# Designing a minibinder against RecX

The target was the regulatory protein RecX from Micrococcales, or possibly one domain of it. RecX proteins are known as modulators of the bacterial recombinase RecA.

Target sequence: MDERGVSQPAPTDLEVEDAAREYLLRSLTASARSRQQLAAGLASRDVPEDVAERLLDRFTDVGLIDDAALAQAIVRTRSQESGAARRRIATELRRKGIAADVAEEALIQVDDEDERRSAFDLARVRARRLVGLERDVALRRLVGFLGRKGYPPTLCLDAARAGLEGALDDSTETDRSD

The design began as a minibinder of 75 residues. Every structure and binding effect described here was predicted by computation, and none was measured.

Starting binder: SILSRVVRLVRRGVRRWREGRVTPEGFEELERLAARFDIPELIERARRQLPDEEEILEAAIEFLEEVERRKRAAQ

The site on the target was largely helical. One stretch offered charged Glu17, Arg21 and Glu22, followed by Leu25, Leu28, Thr29, Ala30 and a loop at Ser31. Another ran from Arg58 and Phe59 through Asp61 and Val62 into a loop carrying Gly63, Leu64 and Asp66. The binder approached mainly with its first two helices and their adjoining loops.

Each round altered the running best, which was replaced only when a variant scored above it. All substitutions refer to the binder.

## Round 1: I2T, G26A, I43Q

Together, I2T, G26A and I43Q scored above the starting design and became the running best. In helix 2, Gly26 had only grazed target Asp61 and Val62, whereas Ala26 packed against target Arg58. Alanine adds a methyl group and favors a helix more than glycine does, so it may have helped in both ways. Thr2, in helix 1, brushed target Thr29, while position 43, in helix 3, stayed out of contact.

Elsewhere, binder Arg12 gained a salt bridge to target Asp66, and binder Leu33 and Arg36 settled against target Leu25. Binder Val6 lost its packing on target Thr29, and binder Thr23 its hydrogen bond to target Asp61. No single substitution could be credited with the gain.

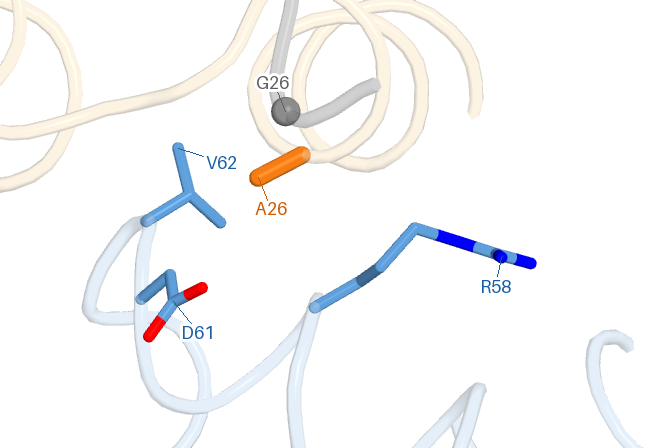
G26A is shown near target Arg58, Asp61 and Val62, with the old side chain in gray, the new one in orange and target residues in blue. These views use one predicted model apiece and draw its polar contacts as dashes; the text goes by what most predictions agree on, which may be fewer bonds.

## Round 2: D52E

D52E was predicted to be harmless but no improvement, and it was not kept. Neither residue at this loop position made a steady contact with the target. The substitution preserved the negative charge and added just one methylene group.

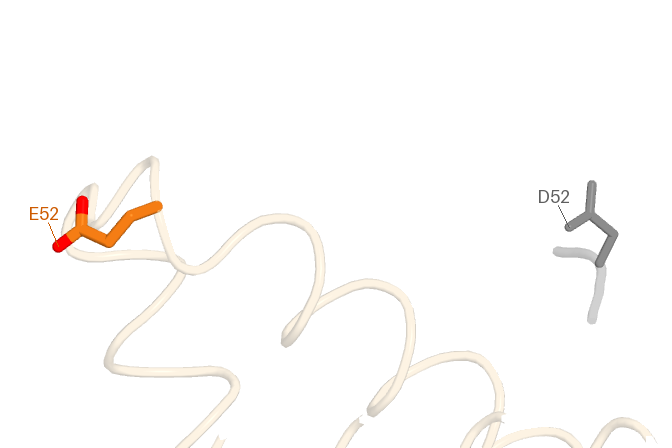
D52E is shown with the old binder laid onto the new pose and no target residue close enough to draw.

## Round 3: R5M, V22F, A26M, L33S

The combination of R5M, V22F, A26M and L33S scored far below the running best. Arg5, in helix 1, had hydrogen-bonded to the backbone of target Thr29 and packed along Thr29, Ala30 and Ser31. Methionine cannot donate that bond from its side chain. Loop residue Val22 and Ala26, resting on target Val62 and Arg58 respectively, both became bulkier, while Ser33 withdrew a hydrophobic partner from target Leu25. The variant could not be placed reliably on the target, and any of these changes might have been responsible.

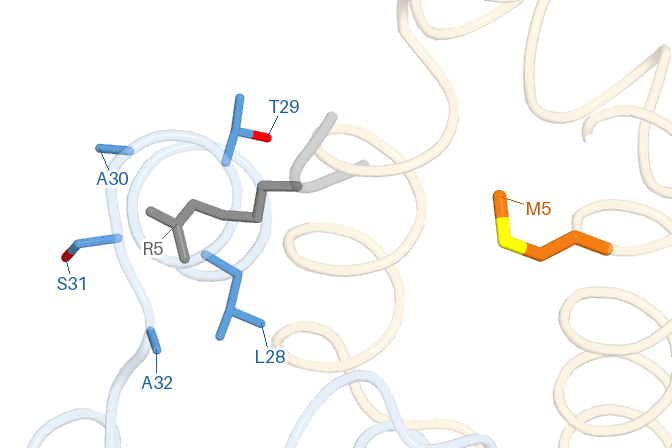
R5M is shown beside target Thr29, Ala30 and Ser31, with the variant laid onto the earlier pose.

## Round 4: F37G

With F37G alone, the modelled interaction became much weaker. Phe37, in the loop after helix 2, had lain against target Thr29, and without it no dependable binding position emerged. Glycine removes the whole aromatic ring and loosens the backbone, so the cause may have been lost packing, a less stable binder, or both.

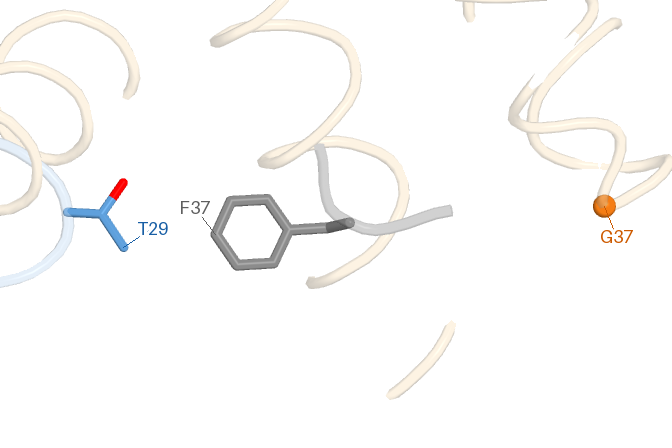
F37G is shown near target Thr29, with the variant laid onto the earlier pose.

## Round 5: T2I, R12K, A26S, E29Y

T2I, R12K, A26S and E29Y were jointly predicted to be very harmful. Glu29, in helix 2, had formed salt bridges with target Arg21 and Arg58 and packed against Phe59, and neutral tyrosine cannot supply that charge pairing. Arg12, in helix 1, had engaged both the backbone of target Gly63 and the side chain of Asp66. Lysine keeps the charge but has fewer hydrogen-bonding groups. Ser26 put a hydroxyl at the contact with target Arg58, and Ile2 restored the starting residue. The binding mode became uncertain, with no one change singled out.

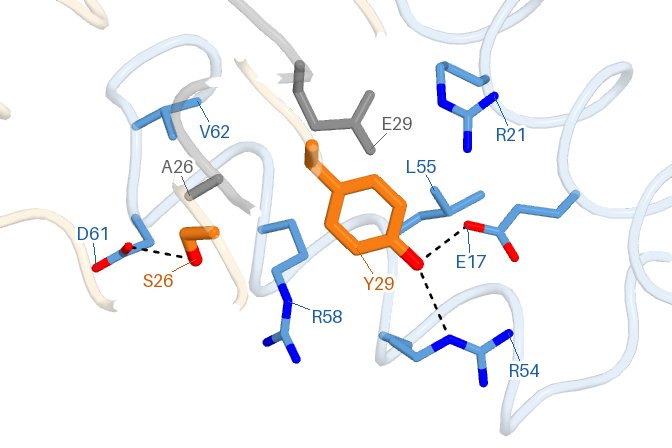
E29Y and A26S are shown among target residues including Arg21, Arg58, Asp61 and Val62.

## Round 6: R12H, L30I, F37Y

A variant carrying R12H, L30I and F37Y fell far below the running best. Histidine is shorter than arginine and mostly uncharged, making it an unlikely substitute in the salt bridge to target Asp66. Ile30 brought branching close to the backbone of helix 2, where leucine had packed on target Val62. Tyr37 added a hydroxyl to the ring beside target Thr29. Although these last two changes looked conservative, the set yielded no trustworthy complex.

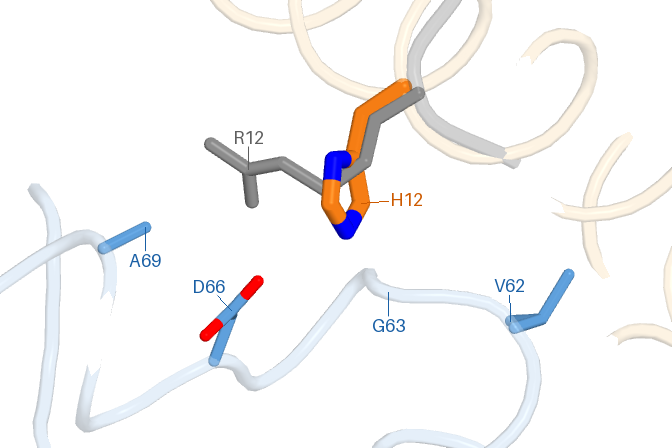
R12H is shown near target Gly63 and Asp66, with the variant laid onto the earlier pose.

## Round 7: V6T

V6T made the modelled interaction weaker. Val6, in helix 1, had only skimmed target Thr29, and the similarly shaped but polar threonine packed against it. Binder Leu9 also gained contact with target Leu28, and binder Thr23 and Ala26 with target Asp61.

However, binder Arg12 lost its salt bridge to target Asp66, binder Arg16 its hydrogen bond to the Asp61 backbone, and binder Phe37 its packing on target Thr29. Those losses apparently outweighed the gains, so valine stayed.

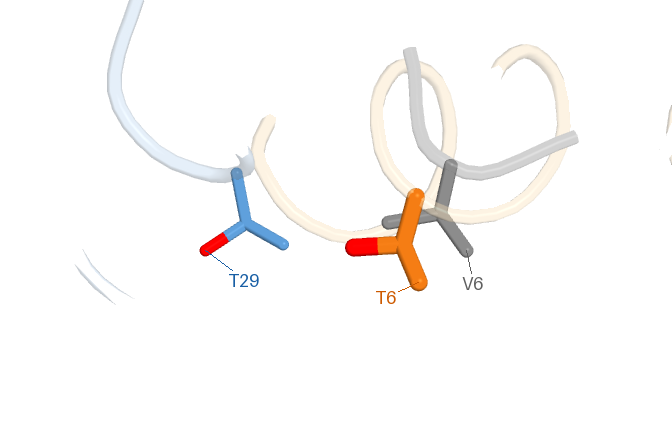
V6T is shown next to target Thr29.

## Round 8: E29N

On its own, E29N scored far below the running best. Asparagine is polar, but it is neutral and shorter than glutamate, and the binder no longer found a well-defined position. This suggested that the salt bridges to target Arg21 and Arg58 depended on a carboxylate with enough reach. Their value seemed to exceed any repulsion from nearby target Glu17.

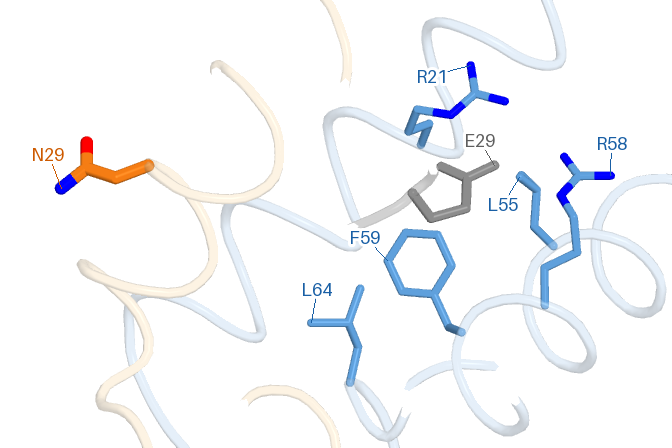
E29N is shown near target Arg21, Arg58 and Phe59, with the variant laid onto the earlier pose.

## Round 9: R16F, E25L, R32M

The modelled interaction weakened sharply under R16F, E25L and R32M. Arg16, in helix 1, had hydrogen-bonded to the backbones of target Thr60 and Asp61 and paired with Asp66, none of which a phenylalanine ring can reproduce. In helix 2, Leu25 removed a negative charge at the fringe of target Arg58, while Met32 removed a positive charge close to target Arg21. Any relief from that repulsion did not rescue the variant, whose placement was unreliable. Losing Arg16 was a plausible cause, though it was not isolated.

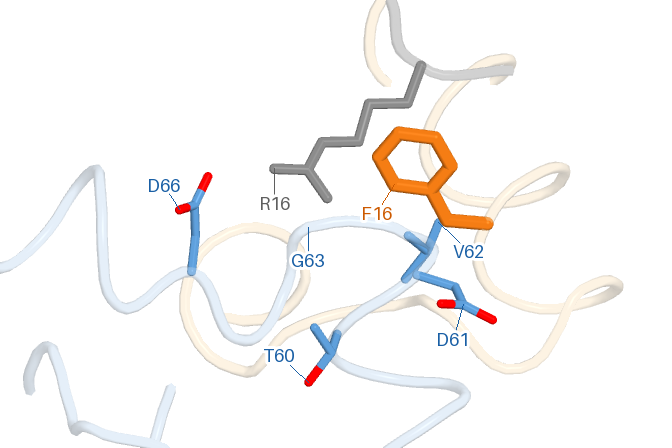
R16F is shown near target Thr60, Asp61 and Asp66, with the variant laid onto the earlier pose.

## Round 10: R5V, A26E, L33E

R5V, A26E and L33E were predicted to do great harm as a group. Valine lacks the reach and hydrogen-bond donors that Arg5 had offered the stretch around target Thr29. Glu33 put a charge where leucine had met hydrophobic target Leu25. Glu26 might in principle have paired with target Arg58, but there was no credible bound structure in which to check.

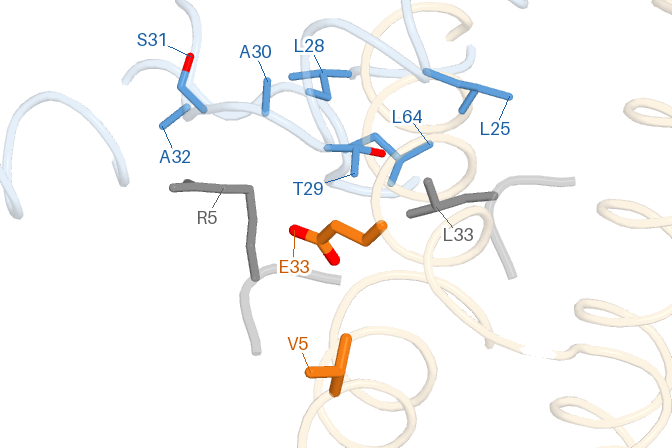
R5V and L33E are shown near target Leu25, Leu28, Thr29 and Ser31, with the variant laid onto the earlier pose.

## Round 11: L9F, E29K, R32H

With L9F, E29K and R32H, the design scored far below the running best. Lys29 reversed the charge facing target Arg21 and Arg58, probably turning attraction into repulsion. Phe9 enlarged a helix 1 side chain that had fitted against target Leu64, and His32 shortened one that had lain along target Arg21. The prediction settled on no clear arrangement, so the separate effects remained unknown.

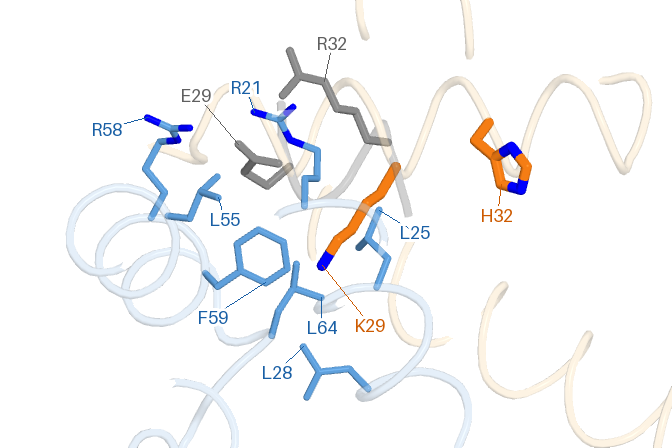
E29K and R32H are shown near target Arg21, Leu25 and Arg58, with the variant laid onto the earlier pose.

## Round 12: R12L, F27L, E29L, L30A

Combining R12L, F27L, E29L and L30A left the modelled interaction far weaker. Leucines at 12 and 29 removed the charges that had paired with target Asp66 and with target Arg21 and Arg58, respectively. Leu27 and Ala30 shrank two helix 2 side chains near target Val62, which Phe27 had touched lightly and Leu30 more fully. With both charge pairing and packing presumably reduced, no convincing complex formed in the model.

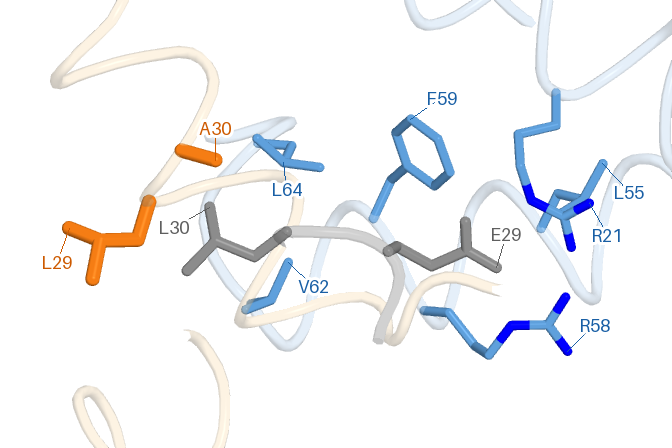
E29L and L30A are shown near target Arg21, Arg58 and Val62, with the variant laid onto the earlier pose.

## Round 13: E41A, E44R, A60V, R69A

E41A, E44R, A60V and R69A were predicted to be helpful, and all four entered the running best. Positions 41 and 44 lay in helix 3, and 60 and 69 in helix 4, with no steady target contact before or after. At the interface, binder Val6 and Leu9 gained packing on target Thr29 and Leu28, respectively, and the backbone of binder Thr23 hydrogen-bonded to target Asp61. The effect was presumably indirect, perhaps through helix packing or the binder's more positive net charge.

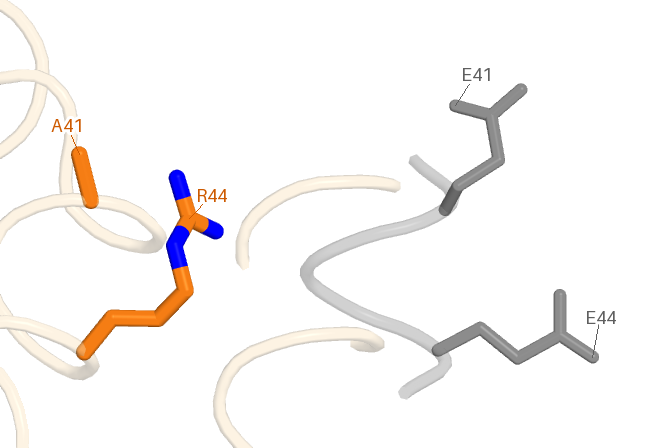
E41A and E44R are shown with the old binder laid onto the new pose and no target residue close enough to draw.

## Round 14: E29S

E29S scored far below the new running best. Serine is small and neutral, so it could not replace the salt bridges to target Arg21 and Arg58, and the binder's position again became doubtful. As with asparagine, polarity alone appeared insufficient here.

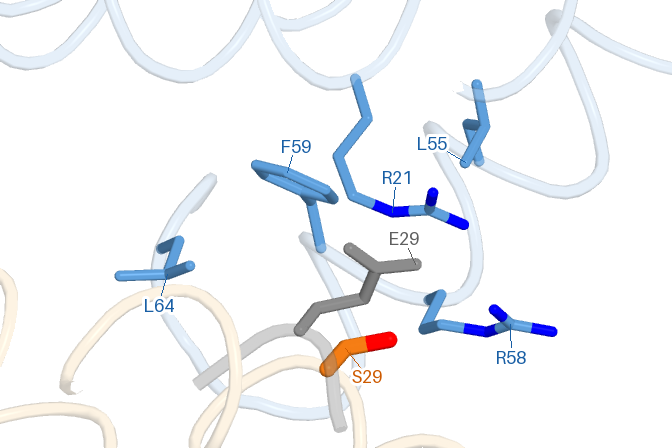
E29S is shown near target Arg21, Arg58 and Phe59.

## Round 15: R21E

The substitution R21E was predicted to be strongly harmful. Binder Arg21, in the loop between helices 1 and 2, had made only glancing contact with target Asp61, as did the glutamate. Elsewhere, binder Arg5 lost its hydrogen bond to the backbone of target Thr29, and binder Glu25 its contact with target Arg58. Repulsion from Asp61 may have contributed, but so light a contact did not fully explain so large a drop.

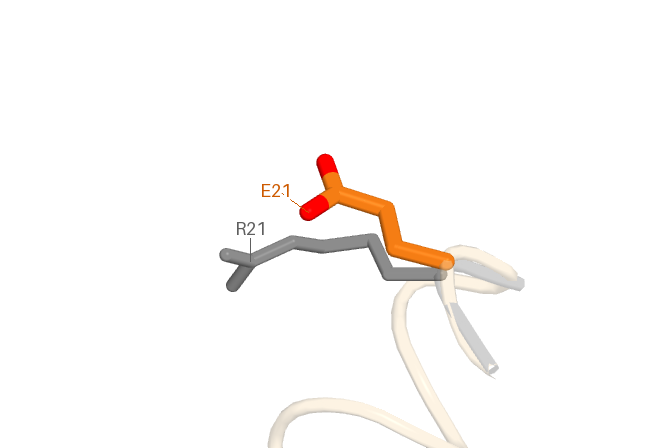
R21E is shown with no target residue close enough to draw.

## Round 16: E54P

E54P made the modelled interaction stronger and was carried forward. Position 54, early in helix 4, had no steady target contact as either residue. Proline is often well suited to a helix's first turn and may have stiffened the binder there. Binder Leu30 gained packing on target Leu64, while the Val6, Leu9 and Thr23 contacts gained in round 13 disappeared. Those were evidently dispensable, and contacts alone did not clearly account for the improvement.

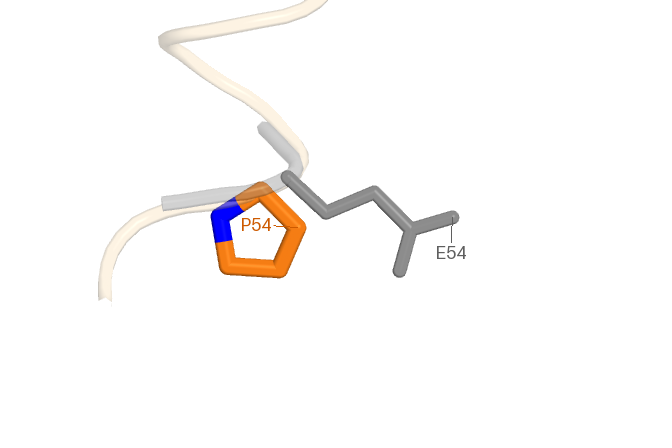
E54P is shown with no target residue close enough to draw.

## Round 17: R5M, G13F, A26Q

R5M, G13F and A26Q together scored far below the running best. Met5 removed the arginine lying along target Thr29 and Ser31. Phe13 placed a large ring in helix 1 where glycine had just approached target Val62, and Gln26 lengthened the side chain against target Arg58. Crowding was a possible cause, but without a reliable bound structure this remained an inference.

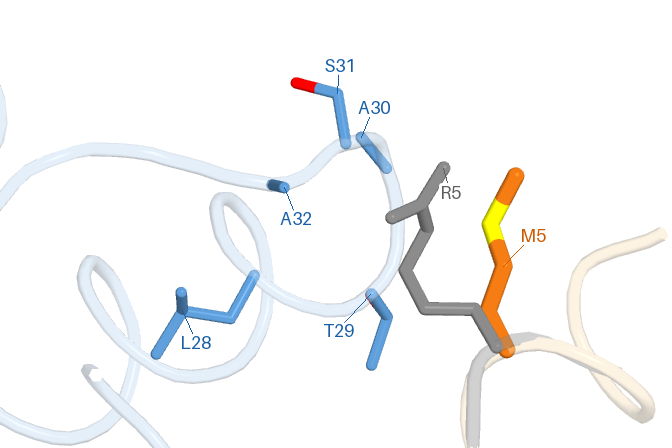
R5M is shown beside target Thr29, Ala30 and Ser31, with the variant laid onto the earlier pose.

## What the predictions favor

The overall best was the design from round 16, carrying I2T, G26A, E41A, I43Q, E44R, E54P, A60V and R69A. It scored far above the start, and its interface was predicted with confidence.

Final binder: STLSRVVRLVRRGVRRWREGRVTPEAFEELERLAARFDIPALQRRARRQLPDEPEILEAVIEFLEEVEARKRAAQ

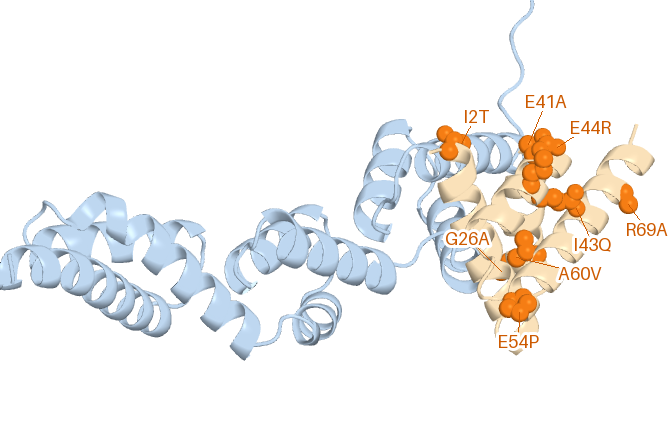
The final complex is shown with the target in pale blue, the binder in pale orange and the side chains that differ from the start as orange spheres.

The predictions favored a binder that matched both charged regions of the site. Glutamate at binder position 29 paired with target Arg21 and Arg58, and every variant replacing it fared far worse. Arginines at binder positions 12 and 16 paired with target Asp66 and bonded to the backbone at Thr60, Asp61 and Gly63, while binder Arg36 paired with target Glu22.

Hydrophobic packing completed the modelled interface: binder Leu9 and Leu30 on target Leu64, Val22 and Leu30 on target Val62, Leu33 on target Leu25, and Phe37 on target Thr29. Binder Arg5 lay along target Thr29 and Ser31, and a small alanine at 26 fitted against target Arg58. Apart from Glu29 and Phe37, the case for these residues rested on contacts and combined substitutions. Further predicted gains came from helices 3 and 4, away from the target.

Single substitutions gave the clearest guidance on what to avoid in the binder: removing the carboxylate at 29, stripping the ring from 37, reversing the positive charge at 21 and, less severely, placing threonine at 6.